The starting design was a 120-residue nanobody directed at an acyl dehydratase, and it sat across a patch of the target's strands and an adjoining loop. All binding results here, like the structures behind them, were computed, and none was measured.

Target sequence, possibly one domain of the protein: MSDPLHVHFEDLEIGQVLQLGACAVDEAAIEVFVTHFAPGWDLAYGAPDALVYALWSRLQSDKSAGWAQSKLLAVDGLRYMRNPPAGELLRGRMTVMGKDPVGDEKGIVIAQHDLLDEGGRLVFSCLTRGLFVRR

Starting nanobody: QVQLVESGGGMVQPGGSLRLSCAASGFTFSNFLMSWVRRAPGKGPEWVSSIFPDGDSTLYADSVKGRFTISRDNAKNTLYLQMNSLKPEDTALYYCAKGGIPTIKYIDDWGQGTQVTVSS

Modelled complex:
Amino acid sequence: MSDPLHVHFEDLEIGQVLQLGACAVDEAAIEVFVTHFAPGWDLAYGAPDALVYALWSRLQSDKSAGWAQSKLLAVDGLRYMRNPPAGELLRGRMTVMGKDPVGDEKGIVIAQHDLLDEGGRLVFSCLTRGLFVRR
Amino acid sequence: QVQLVESGGGMVQPGGSLRLSCAASGFTFSNFLMSWVRRAPGKGPEWVSSIFPDGDSTLYADSVKGRFTISRDNAKNTLYLQMNSLKPEDTALYYCAKGGIPTIKYIDDWGQGTQVTVSS
């Protein structure tokens, strides 16, 4: 836990909850995203689903920077509960759901990721499978 | 080493109430999702309820919603289950567990369990 540069398979425990940090839904980011990827999207509807995914992906990537994770194998079970408006603050939460050793050198960590609003209500969730190096 | 010790079970009549407790040690309790799982006679384990570290994010099996309340006291490293309106089908050995969703398959750390028996 206190070695943030090199989190290995054994360092994550079933049931462990990690905070991914926070992000704000940036109005300019919505405008750029819609211009390039969703030109028919009404800006009054808030952040498009794919932008919500990208916001989560950035939080997850920043948190896991330097972890002994050799590959993110899958992101499954994408759930979009609503489209958050510009200016809304979201917080990310990662929960370790499962761990499967793969031989002596690797293991798969299964985690649920949630984006929550300030009231603790779910905005987005998914399940990741990451390939980690074993010590 | 992780230790989970359940208590508070007993025999009650249908419609009665019990409060289960689980004393946890050997890990940083306040960092973990915690669950109650039960095993009825001759049955496999059944997930009952889970609670996130914040104490406010709670989940319940449909069979117990509205009757059971999970809670935790992070300062005392203790998990609770308030069971009201008990039914004969709630008769089971109740376990405290670290983790538990989306599947109980990955639960590595279980207590010894506390018996709840609901009969007239």
């Amino acid at each position: 836990m206190s070695d943030p540069l090199h989190v290995h398979f054994e360092d994550l425990e079933i049931g462990q909850v990690l905070q991914l940090g926070a992000c704000a839904v940036d109005e300019a980011a919505i405008e750029v995203f819609v211009t390039h990827f969703a030109p028919g999207w009404d800006l009054a509807y808030g952040a498009p689903d794919a932008l919500v995914y990208a916001l989560w992906s950035r939080l997850q990537s920043d948190k896991s920077a330097g972890w002994a994770q050799s590959k993110l194998l899958a992101v499954d079970g994408l759930r979009y509960m609503r489209n958050p408006p510009a200016g809304e603050l979201l917080r990310g939460r990662m929960t370790v759901m499962g761990k499967d050793p793969v031989g002596d050198e690797k293991g798969i960590v299964i985690a649920q990721h949630d984006l929550l609003d300030e009231g603790g209500r779910l905005v987005f969730s998914c399940l990741t499978r990451g390939l980690f190096v074993r010590r | 080493q992780v230790q989970l010790v359940e208590s508070g079970g007993g025999m009650v009549q249908p419609g009665g109430s019990l409060r289960l407790s689980c004393a946890a040690s050997g890990f940083t309790f306040s960092n973990f999702l915690m669950s109650w799982v039960r095993r009825a006679p001759g049955k496999g384990p059944e997930w009952v309820s889970s609670i996130f570290p914040d104490g406010d994010s709670t989940l319940y099996a449909d069979s117990v919603k509205g009757r059971f309340t999970i809670s935790r006291d992070n300062a005392k490293n203790t998990l609770y289950l308030q069971m009201n309106s008990l039914k004969p089908e709630d008769t089971a050995l109740y376990y405290c567990a670290k983790g538990g969703i989306p599947t109980i398959k990955y639960i590595d750390d279980w207590g010894q369990g506390t018996q709840v028996t609901v009969s007239s």

Numbering is sequential along each chain, with no antibody scheme applied. In the binder's CDR1, N31 and L33 made backbone-to-backbone hydrogen bonds with target V17 and G15, respectively, while F32 lay against target E13 through Q16. In CDR2, F52 rested on target R93 and T95, P53 touched target V17, and S57 hydrogen-bonded to target R93. In CDR3, K98 formed a salt bridge with target E13, P102 met target M97, and Y106 covered target M97 through D100 as well as I110.

Each candidate carried one substitution in the binder and was compared with the parent sequence, meaning the best design up to that point.

## Candidate 1: L33V

Besides its backbone bond, L33 leaned against target T95. With valine there, the candidate scored below the parent sequence and was set aside. It could not be placed reliably on the target. The shorter, beta-branched side chain may have reached T95 less well.

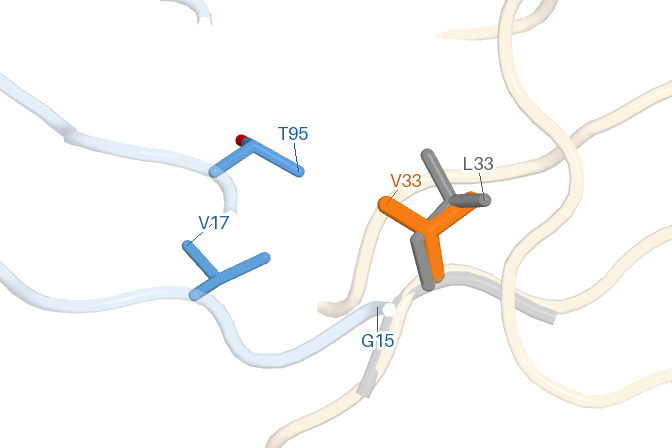
Binder L33V beside target G15, V17 and T95, with the old side chain in gray, the new one in orange and target residues in blue. In every panel, a dashed line is a polar contact in that particular model; the discussion ignores those that don't recur across predictions.

## Candidate 2: G99T

Threonine replaced G99 in CDR3, which only grazed target I14 and G15. The modelled interaction became much weaker, and no dependable binding arrangement emerged. There may have been no room for a side chain, or the loop may have needed glycine's backbone freedom.

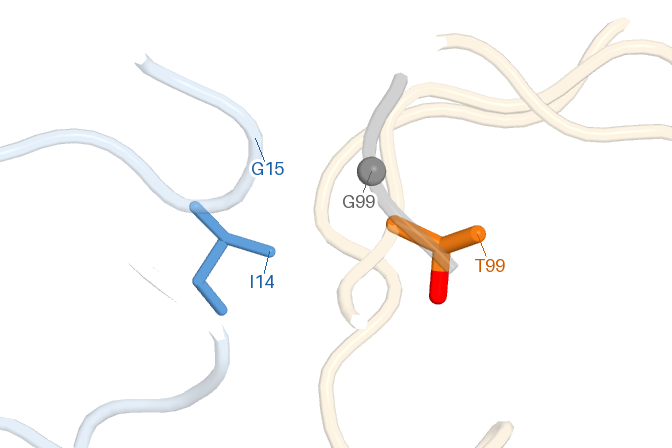
Binder G99T with target I14 and G15.

## Candidate 3: Y106Q

Y106, which lay on target M97, G98, K99, D100 and I110 and hydrogen-bonded to D100, was changed to glutamine. This scored below the parent sequence, with an uncertain position on the target. Glutamine can form hydrogen bonds, but it probably could not replace a broad, flat ring lying over a strand.

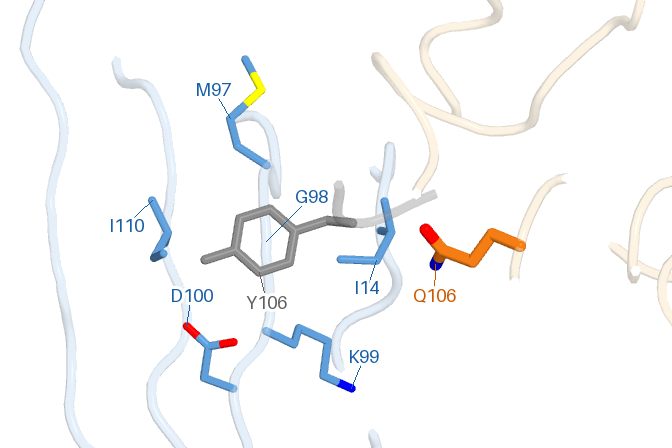
Binder Y106Q, laid onto the parent's pose, with target I14, M97 through D100, and I110.

## Candidate 4: P102G

P102 in CDR3, which rested against target M97, became glycine. The candidate scored far above the parent sequence and took its place. G102 made no lasting contact with the target, so its contacts did not explain the gain. Removing proline's backbone constraint may have let neighbouring CDR3 residues settle more favorably.

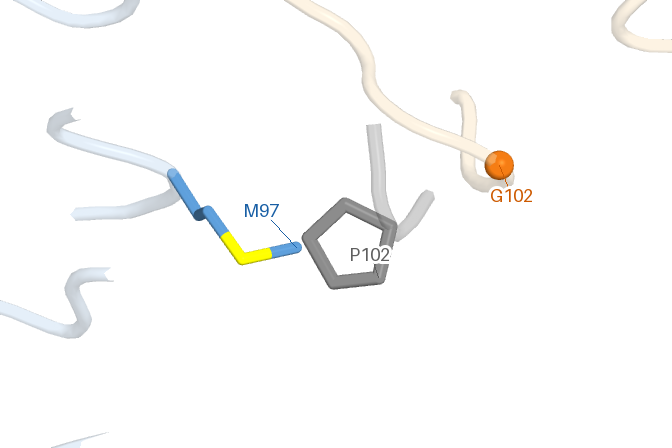
Binder P102G next to target M97.

## Candidate 5: D56K

D56 in CDR2 had no persistent contact with the target, and lysine reversed its charge. The modelled interaction weakened sharply, leaving no trustworthy pose to interpret. One possibility is that a positive charge was unfavorable on a loop facing target R93.

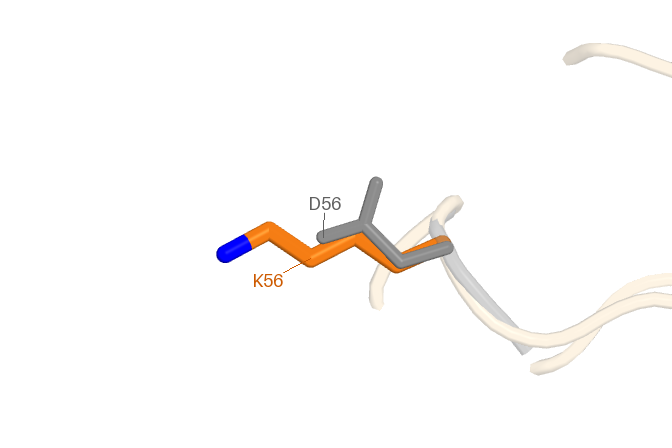
Binder D56K, laid onto the parent's pose, with no target residue near enough to draw.

## Candidate 6: Y106R

In the parent sequence, now carrying G102, Y106 touched target M97, G98, D100 and I110 and still hydrogen-bonded to D100. Substituting arginine gave a candidate that scored far below it, and the binding geometry was unresolved. Although arginine could in principle pair with D100, its flexible chain was probably a poor match for the surface under the ring.

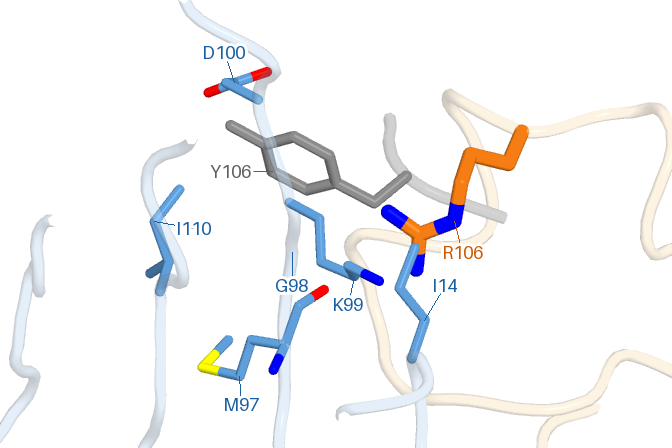
Binder Y106R, superimposed on the parent's pose, near target M97, G98, D100 and I110.

## Candidate 7: Y106K

Lysine took the place of the same tyrosine, with its ring contacts and its bond to target D100. The modelled interaction got much weaker, and the nanobody had no well-defined placement. Together with arginine, this suggested that a charge opposite to D100 could not stand in for tyrosine's shape and bonding geometry.

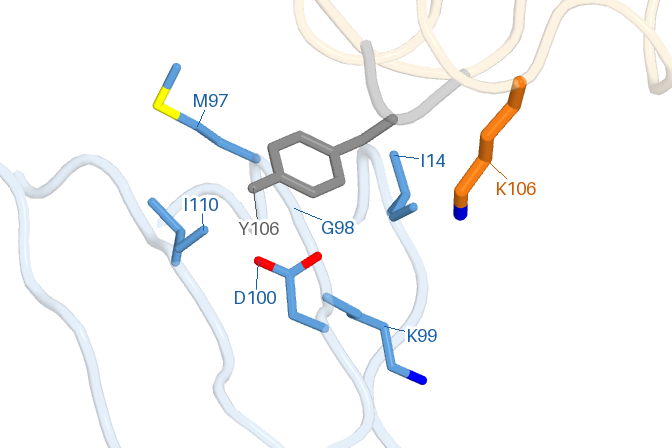
Binder Y106K, overlaid on the parent's pose, with target M97 through D100 and I110.

## Candidate 8: S57T

S57, a hydrogen-bond partner of target R93, was exchanged for threonine. The result scored far below the parent sequence and gave no reliable complex. Threonine keeps the hydroxyl, so its extra methyl group may have crowded the site or turned that hydroxyl away from R93.

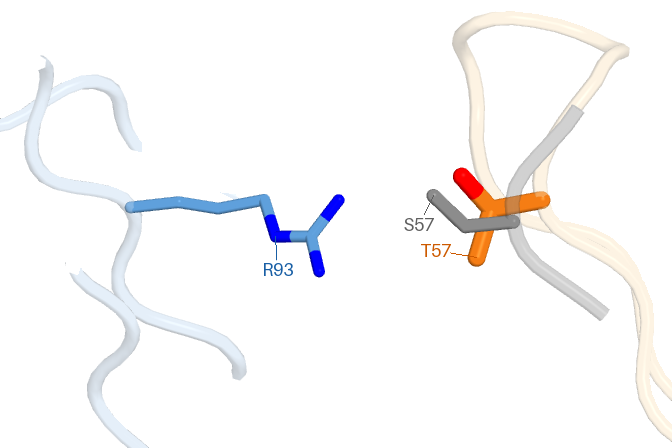
Binder S57T alongside target R93.

## Candidate 9: Y106F

Phenylalanine removed only the hydroxyl from Y106, the residue hydrogen-bonded to target D100. The modelled interaction was greatly weakened. F106 still lay on target M97, G98 and I110, but both the bond and the packing with D100 were gone. This was the cleanest evidence that the ring alone was insufficient and that the hydroxyl's bond probably mattered.

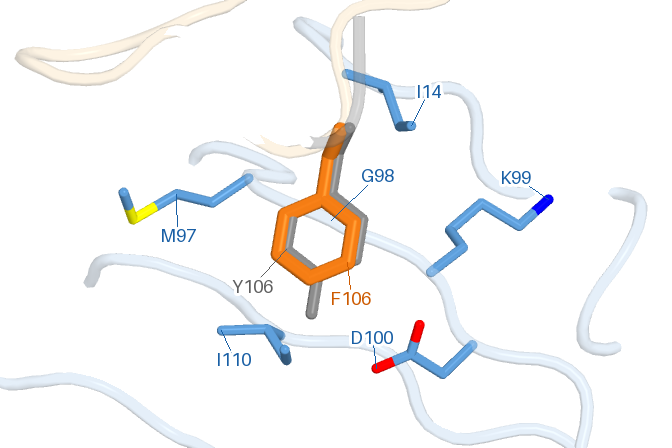
Binder Y106F among target residues including M97, G98, D100 and I110.

## Candidate 10: Y106D

Aspartate was substituted for Y106, which spanned target M97, G98, D100 and I110. This candidate scored far below the parent sequence. D106 merely brushed target I14 and M97. It was probably too short to cover the patch, and target D100 may have repelled it.

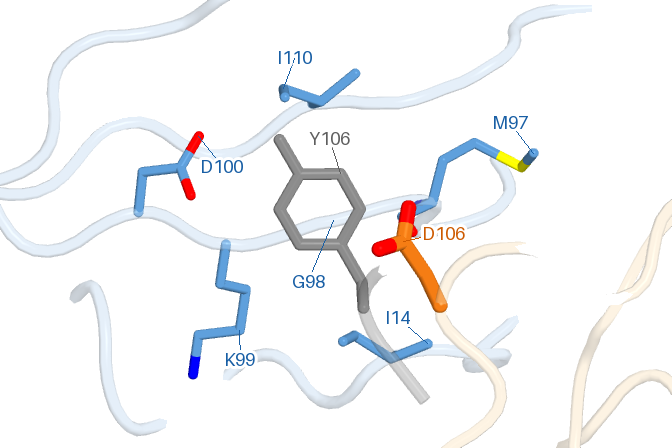
Binder Y106D with target I14, M97 through D100, and I110.

## Candidate 11: D54N

In the parent sequence, D54 of CDR2 formed a salt bridge with target R93. Changing it to asparagine made the modelled interaction far weaker, with no credible pose. Asparagine is similar in size but neutral, so loss of the charge was the likely cause. That reading agreed with the D56K result on the same loop.

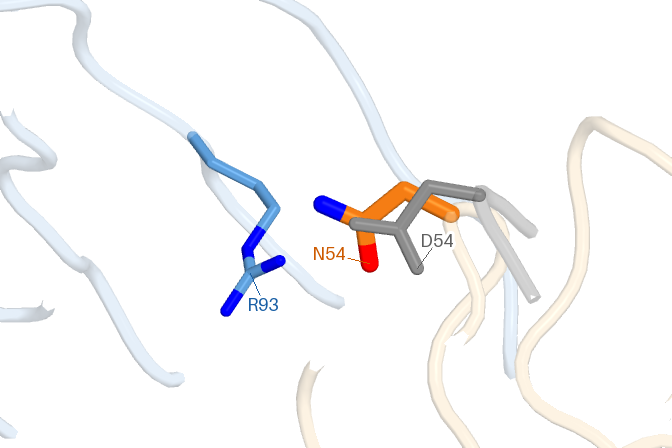
Binder D54N near target R93.

## Candidate 12: I101L

I101 in CDR3, which contacted target M97, became its isomer leucine. The modelled interaction grew stronger, and the substitution was carried forward with P102G. L101 kept M97 and also reached target T95 and Q112, while binder Y106 lost its contact with M97. Moving the branch point farther from the backbone apparently let the side chain cover more of the strand surface.

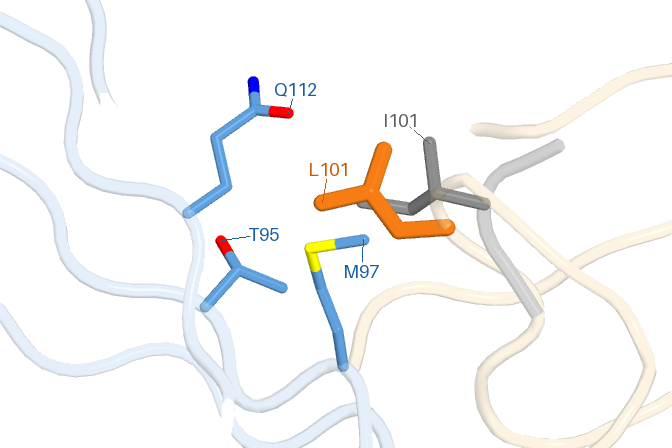
Binder I101L with target T95, M97 and Q112.

## Candidate 13: N31D

N31, bonded through its backbone to target V17, was replaced by aspartate. The candidate scored far below the parent sequence, and its placement was in doubt. A backbone bond needs no particular side chain, so that contact did not explain the drop. The new negative charge may have been unwelcome along a target segment that includes E13.

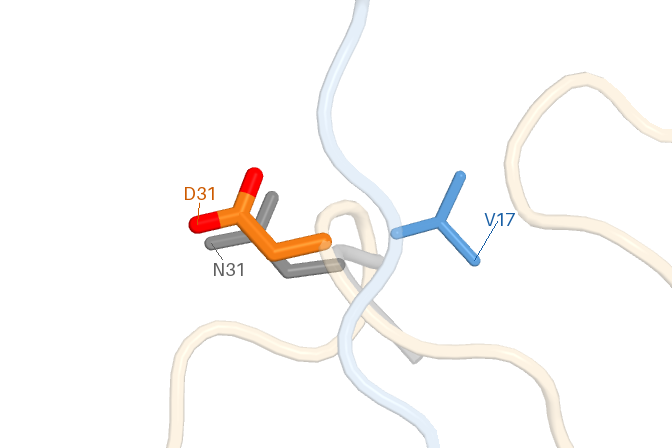
Binder N31D beside target V17.

## Candidate 14: F52Y

Tyrosine added a hydroxyl to F52, whose ring sat on target R93 and T95. Scoring above the parent sequence, this candidate became the new parent. Y52 stayed against R93, no longer packed against T95, and showed no new hydrogen bond to the target, which left the gain unexplained by contacts. A more polar ring may have suited the charged surroundings of R93.

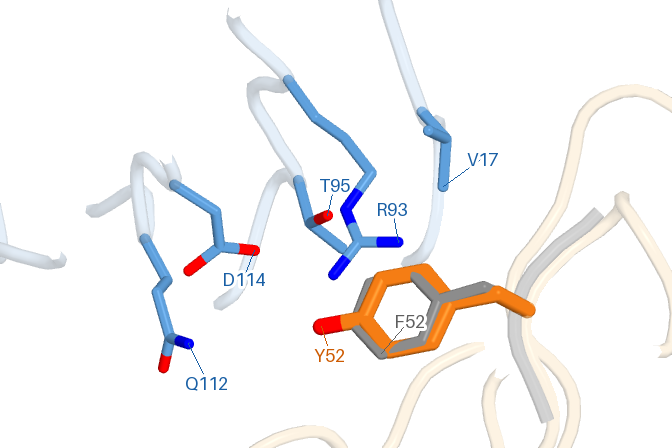
Binder F52Y with target V17, R93, T95, Q112 and D114.

## Candidate 15: N31Y

Tyrosine was placed at N31, whose contact remained the backbone bond to target V17. The candidate scored about level with the parent sequence, which was retained. Y31 made the same bond and added nothing else. This position seemed to tolerate bulk, making charge the more plausible problem with aspartate.

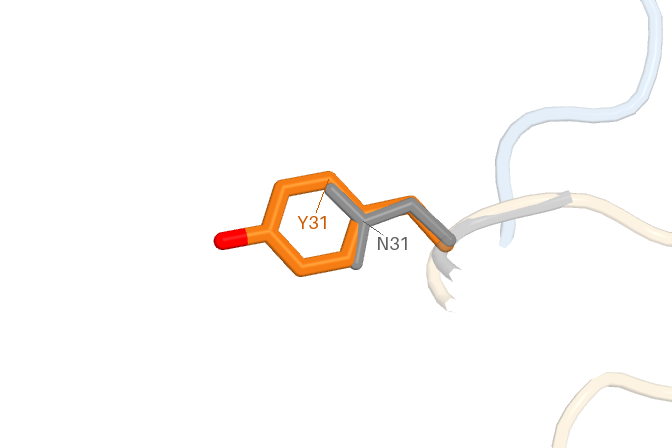
Binder N31Y, with no target residue close enough to be drawn.

## The final design

The best design combined P102G, I101L and F52Y. It scored far above the starting nanobody, and its interface was predicted with confidence.

Final sequence: QVQLVESGGGMVQPGGSLRLSCAASGFTFSNFLMSWVRRAPGKGPEWVSSIYPDGDSTLYADSVKGRFTISRDNAKNTLYLQMNSLKPEDTALYYCAKGGLGTIKYIDDWGQGTQVTVSS

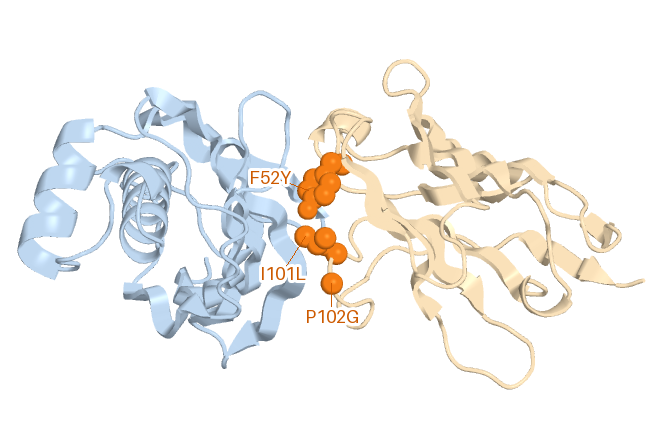
The whole final complex, with the target in pale blue, the binder in pale orange and the side chains changed from the start as orange spheres.

## What the predictions favor

The predictions favored a CDR1 held to target G15 and V17 by backbone bonds, with F32 lying along that segment. Leucine was preferred to valine at binder position 33, while position 31 accepted neutral asparagine or tyrosine but not aspartate.

Around target R93, they favored a CDR2 with tyrosine at 52, serine at 57 and aspartates at 54 and 56. Both substitutions that removed negative charge from this loop were costly, as was the small added branch at 57.

In CDR3, they favored glycines at 99 and 102 and leucine at 101 over target T95, M97 and Q112. Binder position 106 called for tyrosine, apparently for both its ring and its hydroxyl bond to target D100; phenylalanine, glutamine and charged residues were choices to avoid. Binder F32, P53 and K98 kept their contacts in the final design but were never varied, so their tolerance for change remained unknown.